Side-chain swaps in a minibinder for dynein light chain roadblock

The target was dynein light chain roadblock: WIFCSSLLFCSCYFVQAEVEDTLKRIQGINGVIGTIVVNAEGIPIKTTLDNSTTVQYAGLLHQLTMKARSTVRDIDPQNDLTFLRIRSKKHEIMVSTDKEYLLIVIQNPAE

The starting design was a 68-residue minibinder: DDDDDKRDRAARIAALLAPVLYELLMMNDDDWDDEIEIEIEVDGKVYIRVVIYIDGGGVVVKVTVDKH

The site comprised a helical face of the target, from Q56 to I75, and a neighboring strand, from T82 to R87, with flanking loops. The binder's helix lay along the helical face, while its first strand paired with the target's strand through backbone hydrogen bonds at binder E37, E39 and E41. All structures and outcomes here came from a computational model and remain unverified predictions.

Every swap was made in the binder. Each variant was built from, and compared with, the best design so far, called the incumbent.

1. Per the run, V20F with E39D appeared to compromise predicted binding severely. Binder V20 had nestled against target L60, Q63 and L64, whereas the bulkier phenylalanine met Q63 and K67 and left both leucines. On the binder's strand, D39 kept its backbone bond to target R85 but lost the salt bridges to R85 and R87, probably for lack of reach. Either swap could have been responsible.

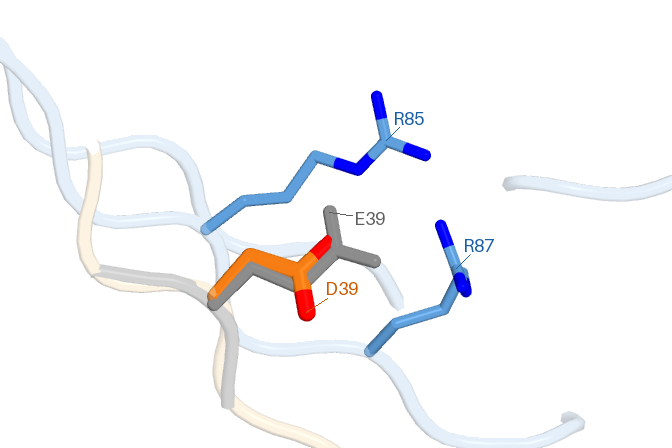
E39D beside target R85 and R87, with the old side chain in gray, the new one in orange and target residues in blue. Dashes in these pictures mark polar contacts in a single prediction; the text counts only contacts that most of the models share.

2. R9K with E35K left the design a weaker binder in the model. Binder R9 had rested on target I75, a helix contact the shorter lysine did not hold. Position 35 only grazed the target before and after. Binder Y47 also lost its hydrogen bond to target N79, so loosening at that end of the site was a plausible cause.

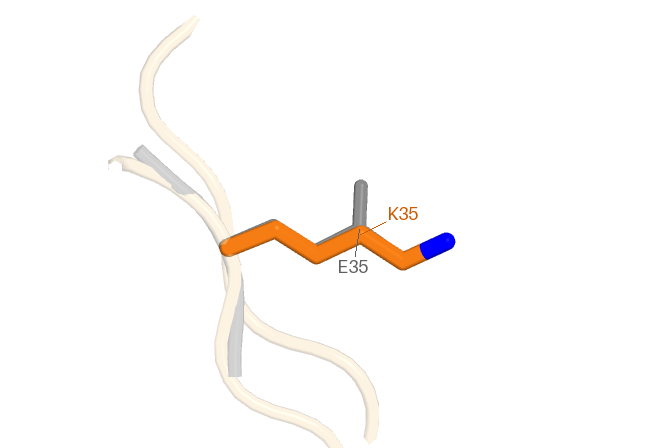
E35K, with no target residue close enough to be drawn.

3. In the I40N, E41Q and V42A variant, the predicted bond with the target was far weaker than in the incumbent. The model could not place the binder reliably. Binder I40 had fitted among target A68, L81 and L84, E41 had paired with T82 and F83, and V42 had met V72 and N79. Making one hydrophobic side chain polar and shrinking another probably undermined the strand's seating.

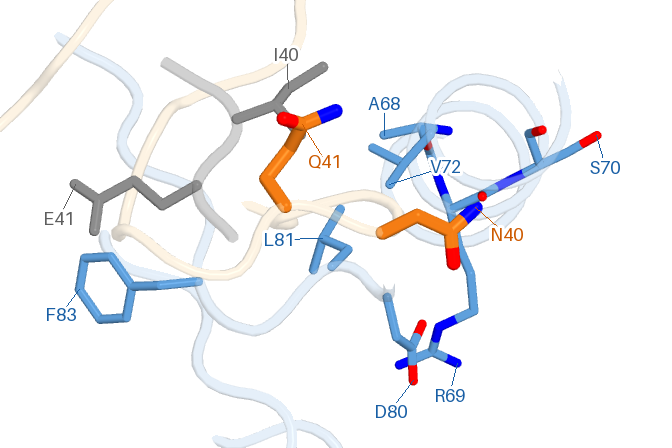
E41Q and I40N, laid onto the earlier pose, near target A68, R69, S70, V72, D80, L81 and F83.

4. L17A with D33N appeared to cut computed binding sharply. Binder L17 had leaned on target K67, while alanine merely brushed L64. In the binder's loop, N33 gave up the contact D33 had made with target K89. Binder L21 also shifted from target L64 to I86, suggesting that the helix had resettled around the smaller side chain.

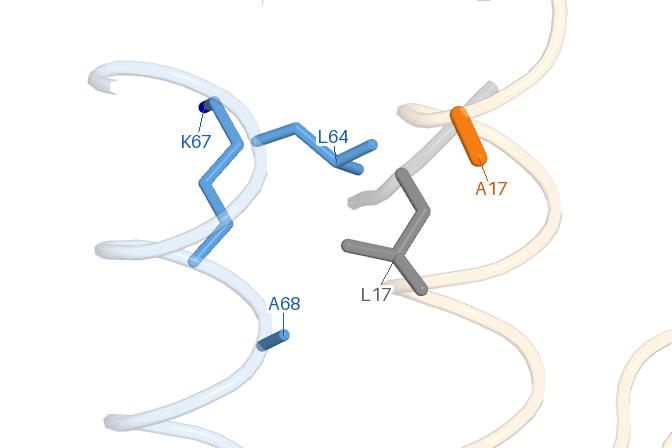
L17A beside target L64, K67 and A68.

5. N28Y, D33V and Y47K left the design a much weaker binder by prediction. It docked differently, with binder Y28 now on target L60 and V33 on I86 instead of K89. Binder Y47 had covered target V72 and I75 and hydrogen-bonded to N79, and lysine retained none of this. The new hydrophobic contacts belonged to a different pose, so they could not simply be added to the old interface.

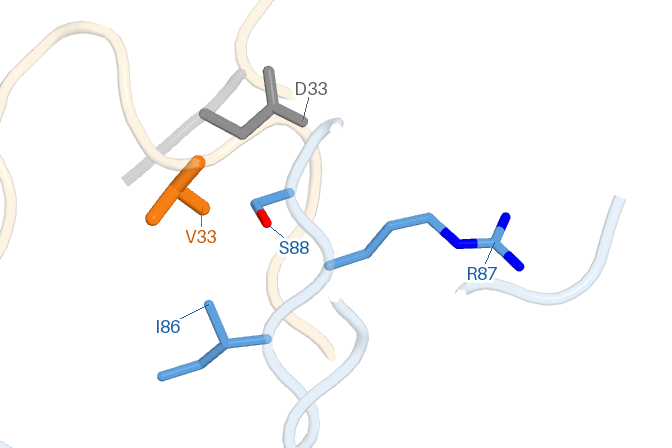
D33V near target I86, R87 and S88, with the old binder laid onto the new pose.

6. In the L16V, N28H and E39Y variant, the modelled bond was about as strong as in the incumbent. Binder V16 still met target K67, and H28 just skimmed target H91. Binder Y39 kept the backbone bond to target R85 and lay against R85 and R87 in place of the salt bridges. An aromatic ring can pack against arginine, which may have compensated. The incumbent stayed.

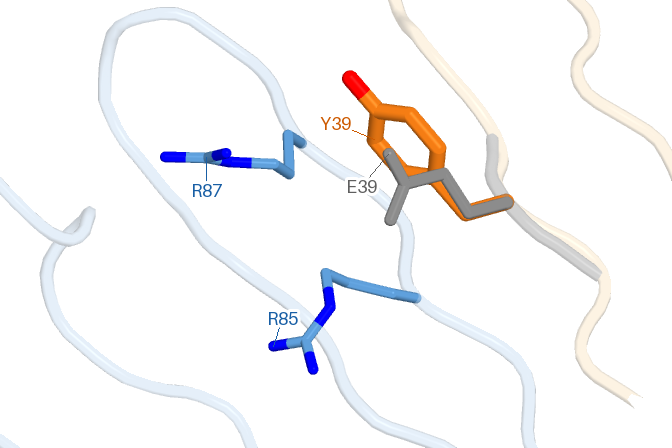
E39Y beside target R85 and R87.

7. Per the run, L16A with M27F appeared to damage predicted binding badly. Unlike leucine or valine, alanine at binder position 16 scarcely reached target K67. Binder M27 had spanned target Q56, Y57 and L60, but the more rigid phenylalanine missed L60. Both swaps thinned the helix's packing, a likely source of the loss.

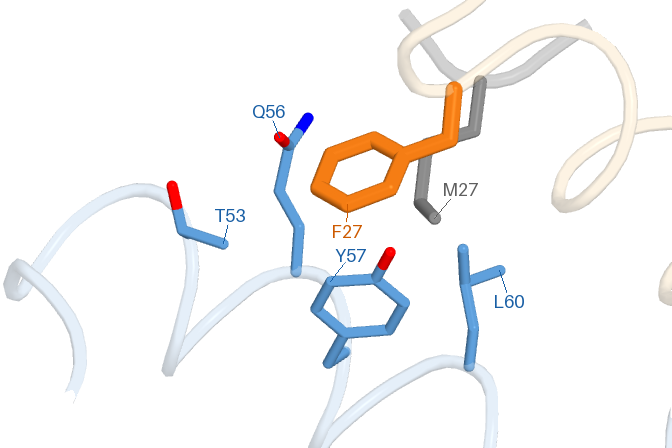
M27F beside target T53, Q56, Y57 and L60.

8. N28A with D33R left the design a weaker binder in the calculation. Position 28 had no lasting contact as either residue, while binder R33 lost the aspartate's contact with target K89. A positive charge may have been unwelcome near the target's K89 and K90, though the swaps were not tested separately.

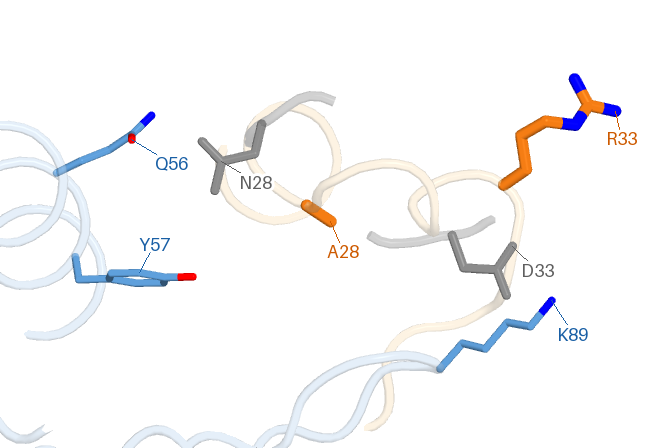
D33R and N28A, with target Q56, Y57 and K89.

9. In the I36A and E37L variant, the predicted bond was stronger than in the incumbent. Position 36 only skirted target I86, R87 and S88 with either side chain. Binder L37 preserved the hydrogen bonding to target R87, which ran through the backbone and needed no glutamate. Elsewhere, binder D33 gained contact with target K90, and E41 formed a salt bridge with target R85. Any benefit therefore seemed indirect. Both swaps were carried forward in the new incumbent.

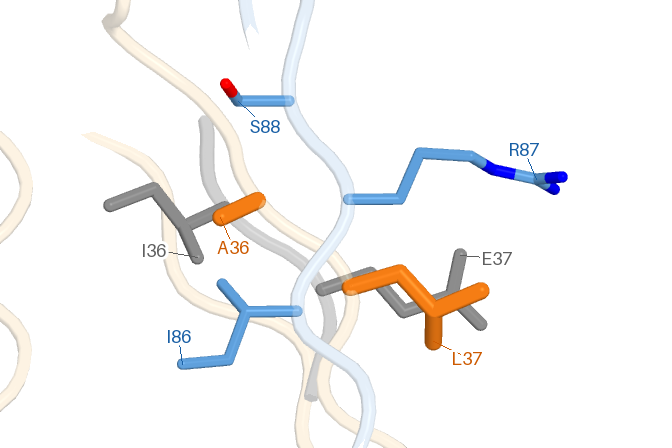
E37L and I36A beside target I86, R87 and S88.

10. L16R with I38Q appeared to compromise computed binding heavily. No dependable docking emerged. Binder L16 had lain against target K67, where arginine would bring like charges together. Binder I38 had sat on target L84 and I86, a hydrophobic patch poorly suited to glutamine's amide. Either mismatch might have sufficed.

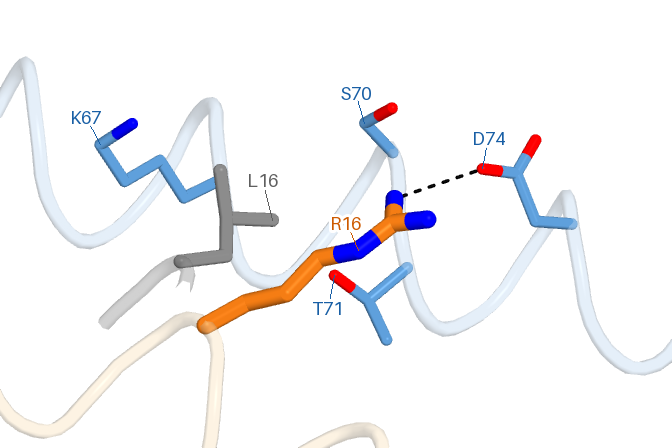
L16R beside target K67, S70, T71 and D74.

11. L21I with I38K left the design a far weaker binder, as modelled. Its position on the target became uncertain. Binder L21 had touched target L64, and isoleucine kept its hydrophobic character while changing its shape. Lysine at binder position 38 would bring a charge to target L84 and I86, which seemed the likelier problem.

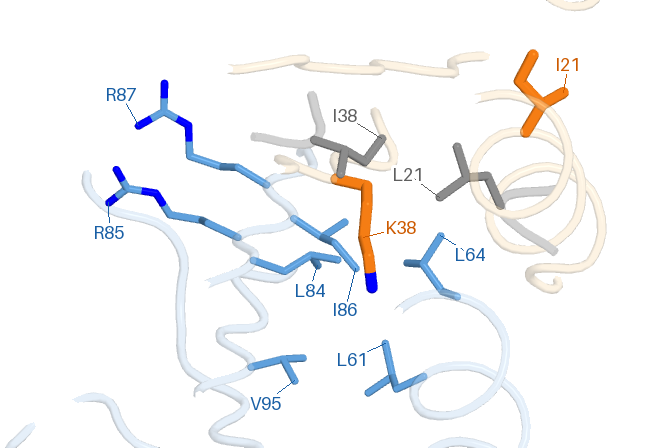
L21I and I38K, laid onto the earlier pose, near target L61, L64, L84, R85, I86, R87 and V95.

12. In the variant with E23K and the binder's own K67L, the predicted bond was much weaker than in the incumbent. Binder position 23 still lay on target L60, and binder position 67 still grazed target I75. Binder D33 traded its contact with target K90 for a salt bridge to K89. These small changes did not explain so large a drop.

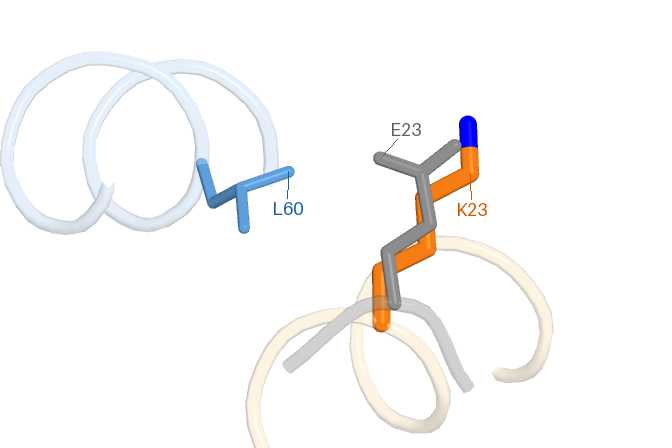
E23K beside target L60.

13. Per the run, D30E with D43N appeared neutral for predicted binding. Position 30 stayed clear of the target, and binder N43 kept the backbone hydrogen bond to target T82, apparently without needing a charge. Binder V42 gained contact with target D80, while Y47 slipped off target V72 and I75. The incumbent was retained.

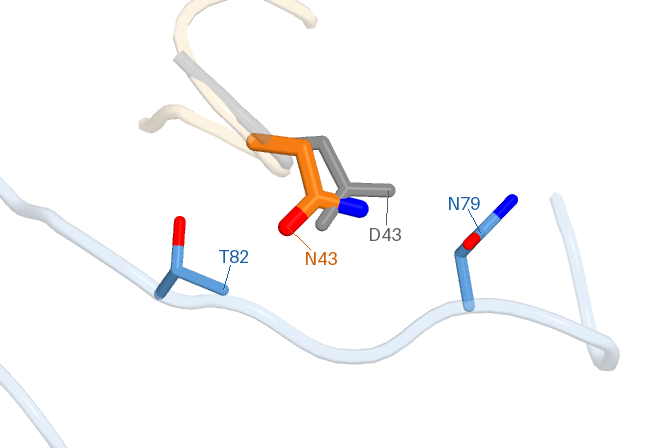
D43N beside target N79 and T82.

14. V20Y with V42N left the design a much weaker binder in the model. It found no trustworthy placement. Binder V20 had fitted against target L60, Q63 and L64, and tyrosine, like phenylalanine earlier, may have been too large there. Asparagine at binder position 42 also replaced a hydrophobic partner of target V72 with a polar one.

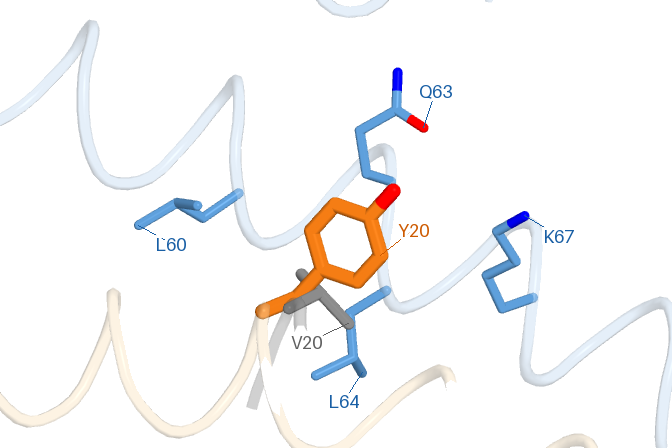
V20Y beside target L60, Q63, L64 and K67.

15. In the D2S, D30E and D34H variant, the computed bond was stronger than in the incumbent. Binder loop positions 2 and 30 had no persistent target contact before or after, and H34 gave up the salt bridge from D34 to target K89. The contacts did not explain the gain, although trimming negative charge from these acidic stretches may have helped. All three swaps joined I36A and E37L in the new incumbent.

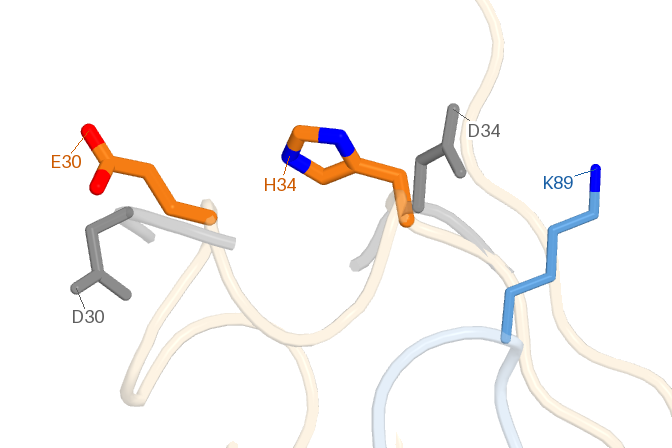
D30E and D34H, with target K89.

16. D31T, I38W and D43L appeared to compromise predicted binding severely. The model settled on no reliable arrangement. Binder D31 had only brushed target K90, and D43 had a backbone hydrogen bond to target T82. Tryptophan at binder position 38 was hydrophobic but perhaps too bulky to sit on target L84 and I86 as isoleucine had.

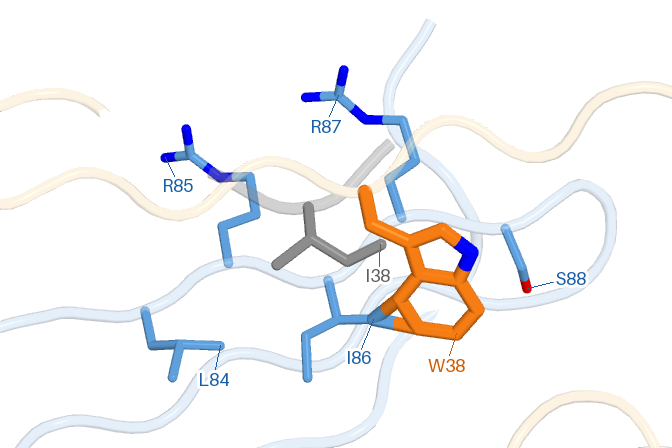
I38W beside target L84, R85, I86, R87 and S88.

17. M27N, W32Y and D33Y left the design a far weaker binder by prediction. Again the docking was uncertain. Asparagine was a short, polar substitute for binder M27 against target Q56, Y57 and L60, and Y33 removed the acid beside target K90. Binder W32 had no regular target contact, though it might have supported its own loop.

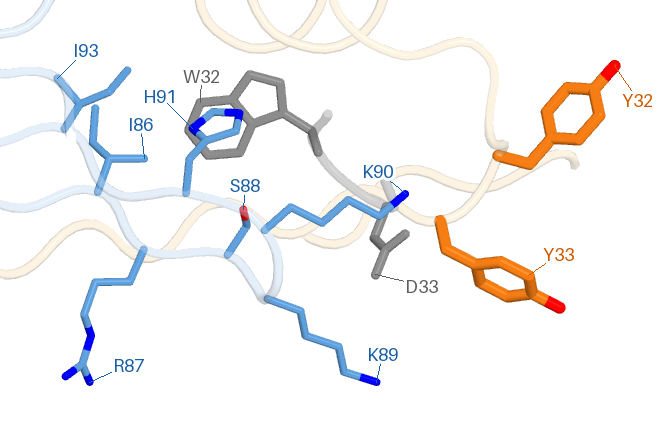
D33Y and W32Y, laid onto the earlier pose, near target I86, R87, S88, K89, K90, H91 and I93.

18. In the I13K and M27F variant, the modelled bond was far weaker than in the incumbent. Binder I13 had rested on target T71, whereas lysine hydrogen-bonded to S70 and formed a salt bridge with D74. Binder F27 reached target T53 but again missed L60. Binder R9, L16 and L21 lost their usual partners, suggesting a shift of the helix that the new polar bonds could not offset.

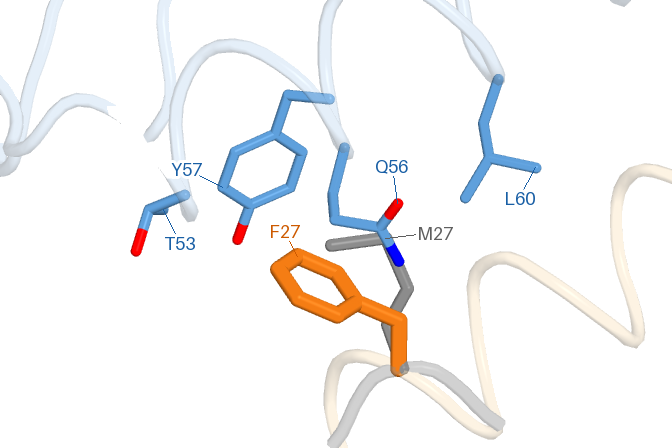
M27F beside target T53, Q56, Y57 and L60.

19. Per the run, A10V with A36V appeared to weaken predicted binding. Position 10 stayed off the target, and position 36 still only skimmed target I86 and R87. The binder's helix gained contacts, but binder I38 lost target L84, V42 lost target V72, and D33 lost target K90. The added bulk may have disturbed the strand's seating indirectly.

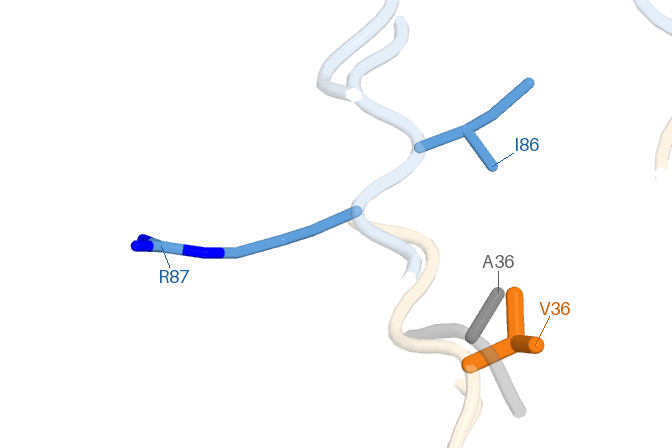
A36V beside target I86 and R87.

The best design overall was variant 15, which carried D2S, D30E, D34H, I36A and E37L and was predicted to bind better than the start.

Its sequence was: DSDDDKRDRAARIAALLAPVLYELLMMNDEDWDHEALIEIEVDGKVYIRVVIYIDGGGVVVKVTVDKH

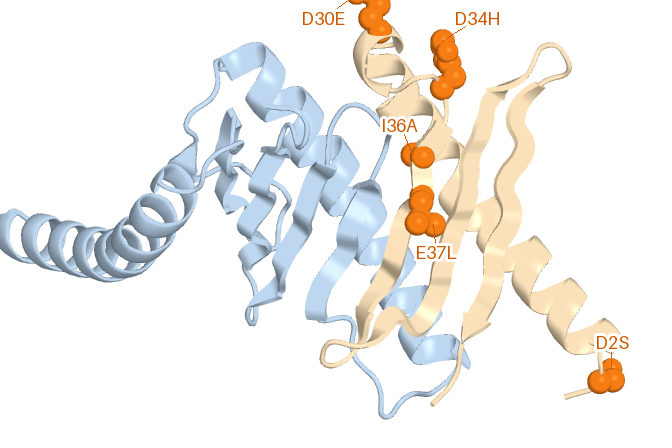
The final complex, with the target in pale blue, the binder in pale orange and side chains that differ from the start as orange spheres.

The predictions favored a binder that combined close hydrophobic packing with backbone pairing to the target's strand. Since swaps came in groups, the preferences at single positions remained inferences. On the binder's helix, the favored set was I13 against target T71, leucine or valine at 16 and leucine at 17 against target K67, a compact V20 and L21 against target L64, L24 against target L60 and L61, and a flexible M27 across target Q56, Y57 and L60.

On the binder's strand, the predictions favored intact backbone bonds at 37, 39 and 41, with medium-sized aliphatic side chains between them: I38 on target L84 and I86, I40 among A68, L81 and L84, and V42 by V72. Glutamate or tyrosine at 39 suited target R85 and R87. At the edges, binder R9, Y47 and I48 covered target I75, and an acidic D33 lay near the target's loop lysines.

The changes to avoid were polar, charged or oversized side chains at the hydrophobic positions, especially binder 20, 27 and 38, and alanine at 16 or 17. The predicted gains came from groups of swaps at peripheral or backbone-bonded positions that left this core in place.